Designing a nanobody against a bacterial TIM barrel protein

The target is a bacterial TIM barrel protein, or possibly one domain of it: MKLGIAIAPKEALPSAFVVFRDDIETSMKKAHDMGFDGVELALLDSSQIKVEAVGDLCQKFHLDIPMISSGQVYAQGSLCFSSPDKEVRDEAIACIKTLIDLAERFGSMVNIGRVRGPIEPNEPYEISENRFLDSLDVVAQYAAPKGVVIAVEPVNRYELNFINRVDEAFKVISKLSRPNIKIMPDTFHMNIEESSIEATFLNYKDYIVYIHFADSNRLAPGMGHLNFPNIINVLKTAGYEGYVTAEILPHPTPDEAAMRAAKYLKTLLT

The starting nanobody, numbered sequentially along its chain: QVQLVESGGGLVQAEGSLRLSCLVSGDLFSTGTVGWYRQAPGKQREFVARITGKGSIVYADSVRGRFTISKDNSKKTLYLQMGSLQPEDTAVYYCRLRKKDSYWGQGTQVTVSS

Structure prediction before any mutation:
Amino acid sequence: MKLGIAIAPKEALPSAFVVFRDDIETSMKKAHDMGFDGVELALLDSSQIKVEAVGDLCQKFHLDIPMISSGQVYAQGSLCFSSPDKEVRDEAIACIKTLIDLAERFGSMVNIGRVRGPIEPNEPYEISENRFLDSLDVVAQYAAPKGVVIAVEPVNRYELNFINRVDEAFKVISKLSRPNIKIMPDTFHMNIEESSIEATFLNYKDYIVYIHFADSNRLAPGMGHLNFPNIINVLKTAGYEGYVTAEILPHPTPDEAAMRAAKYLKTLLT
Amino acid sequence: QVQLVESGGGLVQAEGSLRLSCLVSGDLFSTGTVGWYRQAPGKQREFVARITGKGSIVYADSVRGRFTISKDNSKKTLYLQMGSLQPEDTAVYYCRLRKKDSYWGQGTQVTVSS
Repeated sequence: MKLGIAIAPKEALPSAFVVFRDDIETSMKKAHDMGFDGVELALLDSSQIKVEAVGDLCQKFHLDIPMISSGQVYAQGSLCFSSPDKEVRDEAIACIKTLIDLAERFGSMVNIGRVRGPIEPNEPYEISENRFLDSLDVVAQYAAPKGVVIAVEPVNRYELNFINRVDEAFKVISKLSRPNIKIMPDTFHMNIEESSIEATFLNYKDYIVYIHFADSNRLAPGMGHLNFPNIINVLKTAGYEGYVTAEILPHPTPDEAAMRAAKYLKTLLT
Repeated sequence: QVQLVESGGGLVQAEGSLRLSCLVSGDLFSTGTVGWYRQAPGKQREFVARITGKGSIVYADSVRGRFTISKDNSKKTLYLQMGSLQPEDTAVYYCRLRKKDSYWGQGTQVTVSS
């Protein structure tokens, strides 16, 4: 397993949920110095970064970019895949396609979290779900010849009313014939929604390609009460060789949060 | 008060070009997200292109490579240079400014004849 940390460029929206929000070089240097293997980039679209410059920094600091996260796409005026407004769905799709192009360049995946949108009130569940599926199908089709995996992230019921558990994500994505659509769980959300974090990792091991780590209080792993030694042991038993990425609150400071996550997790991963 | 006024629409032959302009009043132009949307008869309004206050540009696939969005902050004007126009580009084109609130123009008609 490899260790990642979520970062965003300085230009990112204030709502971007990441540990480092410095300029990209400063953030990547910190990740390198703390012993992370890669960085997750939270982007609105590909123009928020200089692709060649970030590629050079990856070589300089020996960092992968395993994931480009799309949370800022939703934050930009509630752009989402389930919207009843075609113009909103079209803009969300266009933004995600720029992230897919970037992911091809770095060998990254692209996540679909909040950008999937809610189940809309005052309509049947299936109507909102079908708009999401149509949008997801478009981006998955675009991603396939580029070798890019689309990872759907279940989030807890307090943040979104659609796809709260891994089994729900599996049922929804199974309605599409797209082998490049997979699942990425987050241990903070799983603690709220799953009856067993460990059983979920075992039961869905063939569909889980990326994992967010956060403790029960969304602080660095080791600062809450989740049993990360057991979770990591179950992931090893499942044969998971991918990234576990800290997406955590930057408390007490971004640097301290990142350092605590790295020190705690590196001992468990080795 | 934010007002958006589109101009530059008209009738053009297929493979032709047009340049749309949108004059935006008020102080939000340079920091807001400004974009073009279009609505063909009997269809929902669809996204064409947008540029953020920090200069980030995104195009719909149907226009990428044919259309160019730009803005001039000193003139508070948004532009859409449309090339290689086809009959399916026929629509009313709307200018939008979005920040906390969303503001729309009244639209300009573009008609592409074969």

The structures here are computed, not measured, so read every effect on binding as a prediction.

What happens if we make T52D+S56L in the nanobody's CDR2 loop? Predicted affinity falls sharply, and the starting design remains the current lead. Binder T52 only grazes target L44 and Q76, while binder S56 hydrogen bonds to target D45 and S47. The variant cannot be placed reliably, so we have to infer the cause. Aspartate may bring a negative charge too near target D45, or leucine may be too bulky for the serine's place. The pair does not tell us which swap matters more.

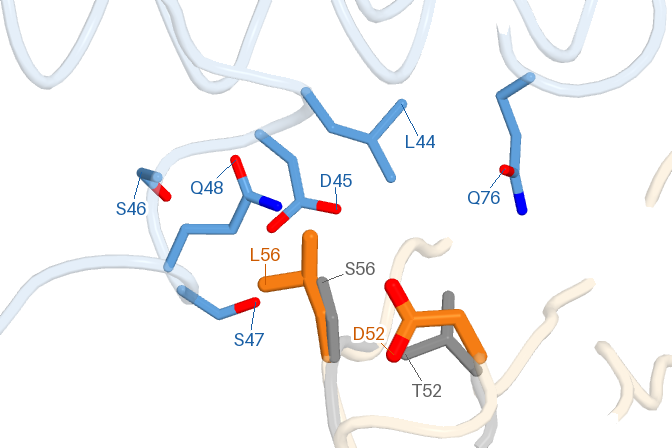
T52D+S56L laid onto the earlier design's pose, with old side chains in gray, new ones in orange, and target residues including L44, D45, S47 and Q76 in blue. Only one of the repeated predictions is pictured each time, with dashes for its possible hydrogen bonds; the text counts only contacts that most of the models share.

How does K54H, in the same loop, compare with the current lead? Computed binding goes down. Binder K54 rests against target E11, and the model leaves the histidine's contacts uncertain. Histidine is shorter than lysine and mostly uncharged at neutral pH, which may make it a poorer neighbor for a glutamate.

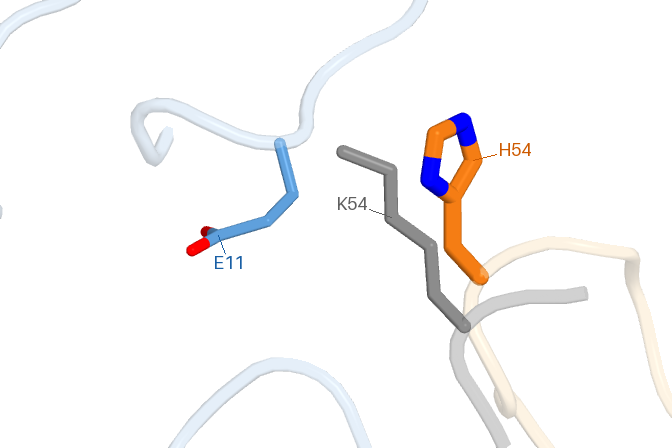
The binder's K54H swap, shown with target E11.

What would you expect from T33I in CDR1? This swap is predicted to destabilize the complex greatly. Binder T33 forms a hydrogen bond with target Q76. Isoleucine branches as threonine does, but it is larger and has no hydroxyl. With no dependable structure for the variant, lost polarity and added bulk are both plausible causes.

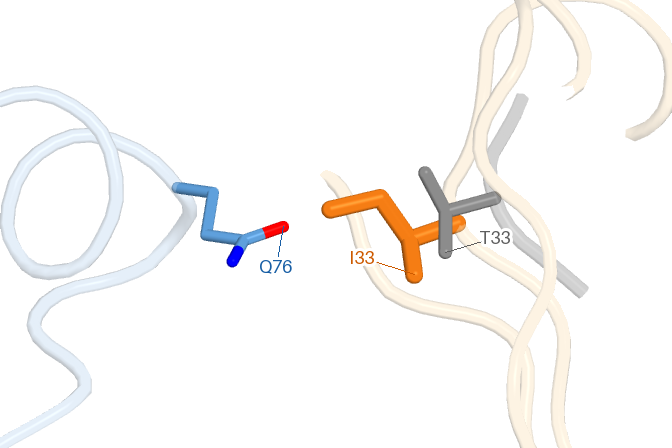
The binder's T33I swap, shown with target Q76.

Back in CDR2, what does R50L do? It is expected to reduce affinity by a wide margin. Binder R50 forms salt bridges with target D45 and E91, linking a loop and a helix on the target. Where the variant would sit is unclear, but a short hydrocarbon side chain cannot pair with either carboxylate, and that probably accounts for the loss.

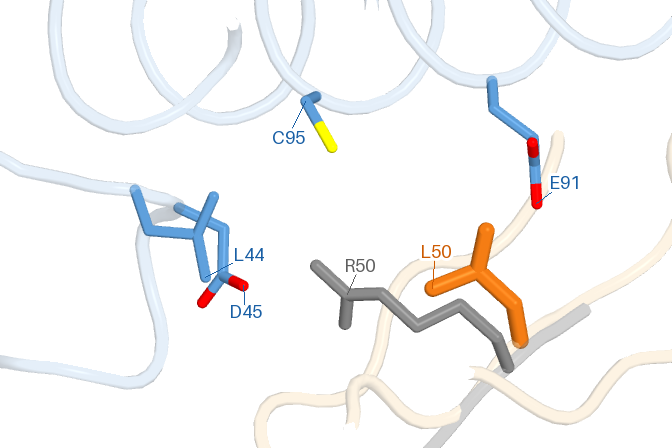
The binder's R50L swap, with target L44, D45, E91 and C95.

Suppose we change CDR1 and CDR2 together with T33S+T52Y: which way does the prediction move? Computed binding goes far down, and no convincing arrangement of the partners emerges. Serine retains a hydroxyl that could, in principle, preserve binder T33's hydrogen bond to target Q76. Tyrosine puts a large ring where binder T52 only brushes target L44 and Q76. Crowding is a reasonable guess, though neither swap is tested alone.

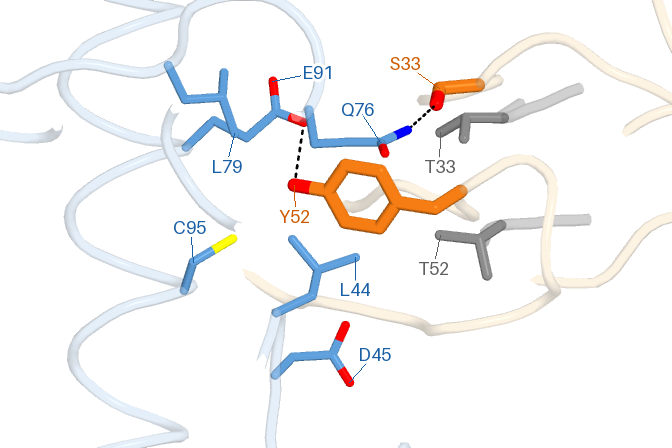
The binder's T33S+T52Y swaps, with target residues including L44, D45, Q76 and L79.

And T52S+Y59F, both in CDR2? Predicted affinity falls. In the current lead, binder T52 lightly touches target L44 and Q76, and binder Y59 just reaches target A94. The swaps remove only a methyl group and a hydroxyl, yet the variant's placement becomes uncertain. Such faint contacts do not explain the result.

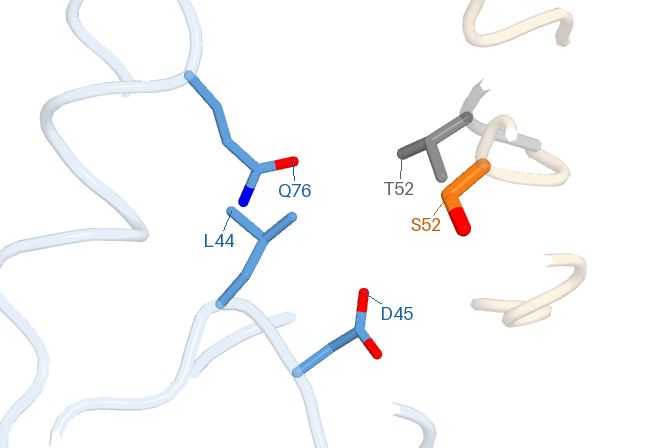
The binder's T52S swap, with target L44, D45 and Q76.

What about V58L+R98H, which pairs a CDR2 swap with one in CDR3? Together they are predicted to destabilize the complex severely. Binder V58 nestles against target D45, A94 and C95, and binder R98 makes a salt bridge with target E91. The new contacts cannot be read with confidence. Histidine probably gives up the salt bridge, while leucine's different shape may fit the valine's spot poorly, so either could contribute.

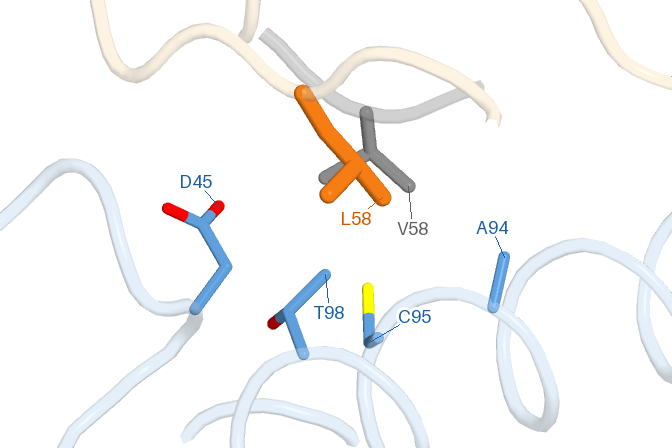
The binder's V58L swap, with target D45, A94, C95 and T98.

Returning to CDR2, how does K54L fare? Computed binding goes down steeply, and the model finds no trustworthy placement. Leucine offers only hydrocarbon where lysine lies against target E11. Taken with the histidine result, this suggests that a long, positively charged side chain suits the spot, even though the lysine shows no salt bridge.

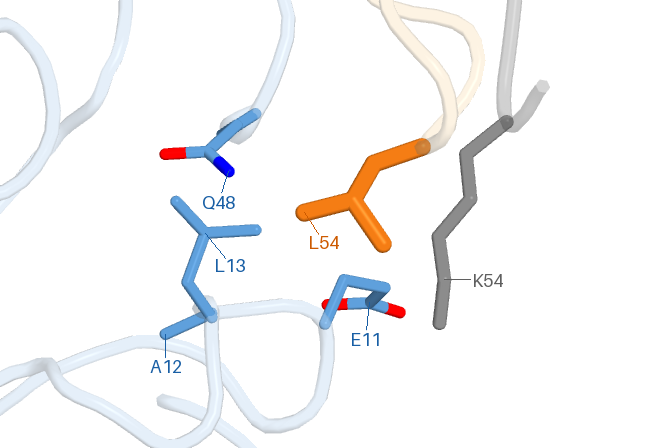
The binder's K54L swap, with target E11, A12, L13 and Q48.

What, then, of K54R? Predicted affinity is essentially unchanged. Arginine still lies against target E11 and adds a hydrogen bond to its backbone, while elsewhere the bond between binder T33 and target Q76 disappears. Keeping length and charge seems sufficient here, and the gained and lost bonds may offset each other. The swap is not carried forward, so the starting design is still the current lead.

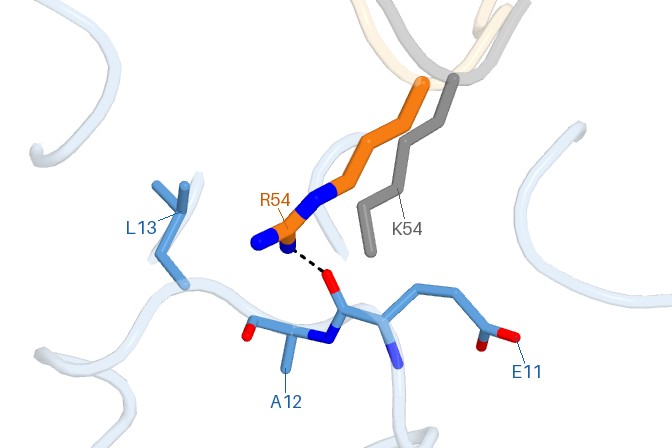
The binder's K54R swap, with target E11, A12 and L13.

Where does I57S+R98H, in CDR2 and CDR3, take us? This step is expected to reduce affinity greatly. Binder I57 makes only glancing contact with target S47, whereas binder R98 pairs with target E91. The variant has no well-defined bound position. Both steps containing R98H fare badly, which casts suspicion on losing that salt bridge, but each includes another swap.

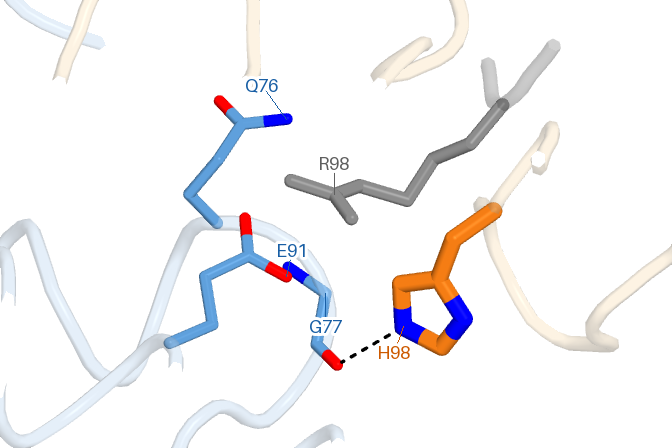
The binder's R98H swap, with target Q76, G77 and E91.

How does the complex respond to R50Y+V58A in CDR2? Predicted affinity falls a long way, and the bound geometry is left unresolved. Tyrosine lacks the charge that binder R50 offers target D45 and E91. Alanine has less surface than binder V58 to lay against target D45, A94 and C95. The result agrees with R50L, although the alanine may share the blame.

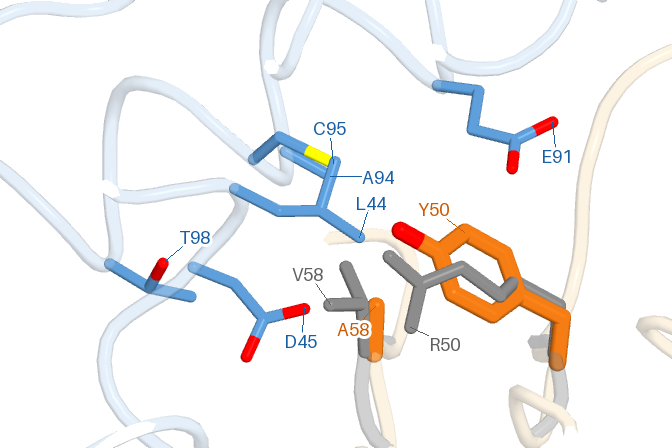
R50Y+V58A laid onto the earlier design's pose, with target residues including D45, E91, A94 and C95.

What do you predict for S56G+V58I, also in CDR2? Computed binding goes up strongly, and this design becomes the current lead with both swaps. Binder G56 gives up the serine's hydrogen bonds to target D45 and S47 and now only skims S47. Binder I58 keeps the valine's contact with target D45 and A94, but touches T98 in place of C95.

Those contacts alone do not explain so large a gain. Glycine takes little room and allows backbone angles that other residues resist, so it may let the loop settle more comfortably. From this step alone, however, we cannot credit either swap.

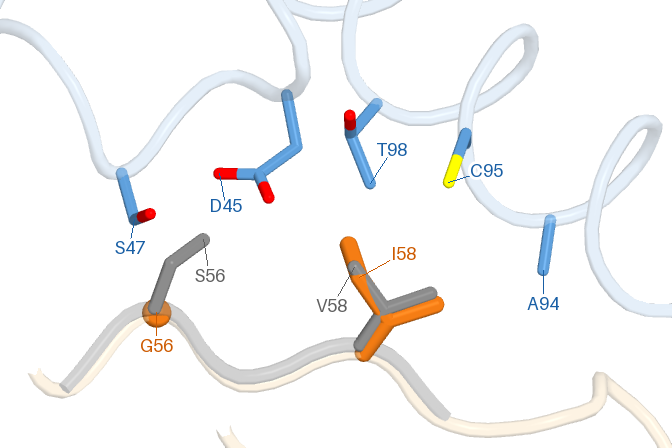
The binder's S56G+V58I swaps, with target D45, S47, A94, C95 and T98.

What happens if I58V restores the valine while G56 stays? The swap is predicted to stabilize the complex further, and it is kept. Binder V58 contacts target D45, A94 and T98, as the isoleucine does, and regains C95. The smaller branched side chain appears to fit this helix surface better. We can now separate the previous pair: valine outperforms isoleucine here, so the predicted gain over the start belongs to S56G.

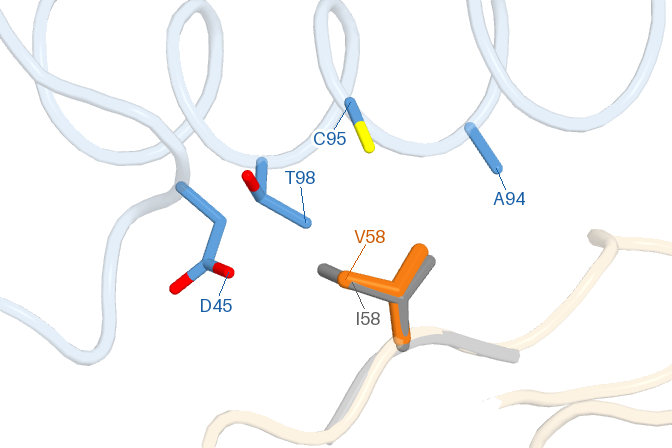
The binder's I58V swap, with target D45, A94, C95 and T98.

And what does R98G in CDR3 do to the current lead? It is expected to reduce affinity drastically, and the arginine stays. Glycine has no side chain to replace binder R98's salt bridge with target E91, and the variant cannot be positioned with any certainty. This swap isolates the importance of R98. Lost charge pairing would fit both the glycine and histidine results, though glycine may also loosen the loop.

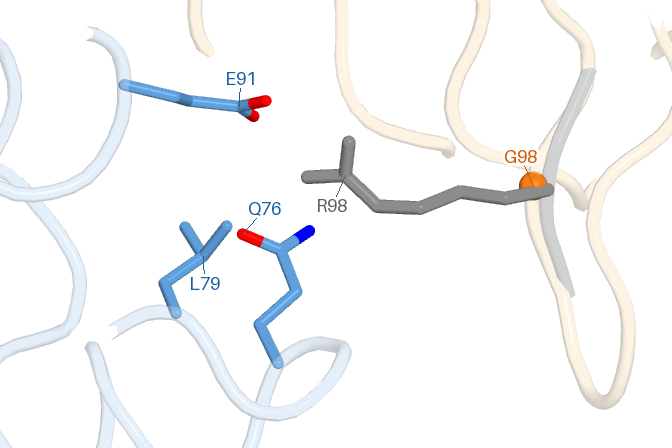
R98G laid onto the earlier design's pose, with target Q76, L79 and E91.

The best design overall differs from the start only by S56G: QVQLVESGGGLVQAEGSLRLSCLVSGDLFSTGTVGWYRQAPGKQREFVARITGKGGIVYADSVRGRFTISKDNSKKTLYLQMGSLQPEDTAVYYCRLRKKDSYWGQGTQVTVSS

Its predicted affinity is far higher than that of the starting design, and its interface is modeled with moderate confidence.

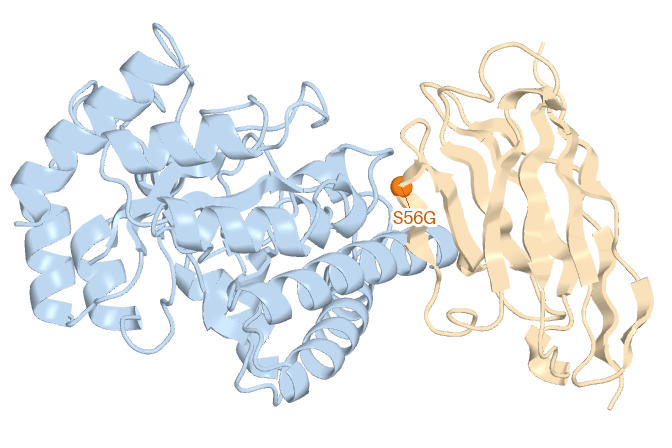
The whole final complex, with the target in pale blue, the binder in pale orange and the S56G site marked by orange spheres.

So what does this target want from a binder? The predictions favor long, positive side chains facing its acidic patch: binder R50 pairs with target D45 and E91 and hydrogen bonds to Q76, while binder R98 also pairs with E91. They favor a small polar threonine at binder position 33 beside target Q76, a compact valine at 58 against target D45, A94, C95 and T98, and glycine at 56, even at the cost of hydrogen bonds. Lysine or arginine is preferred at binder position 54 in the starting design, although K54 is not among the final model's main contacts.

The nanobody framework also carries much of the modeled interface, though no step tests it. Its aromatic Y37 and F47 cover the target helix bearing E87, D90, E91 and A94, and its Q44 hydrogen bonds to the backbone of target P84. Binder R45, E46 and D61 form salt bridges with target E87, K86 and K97, respectively.

The predictions argue against replacing binder R50 or R98, putting isoleucine at 33, or putting leucine or histidine at 54. Changes to binder T52 also look unfavorable, with the caution that each comes paired with another swap.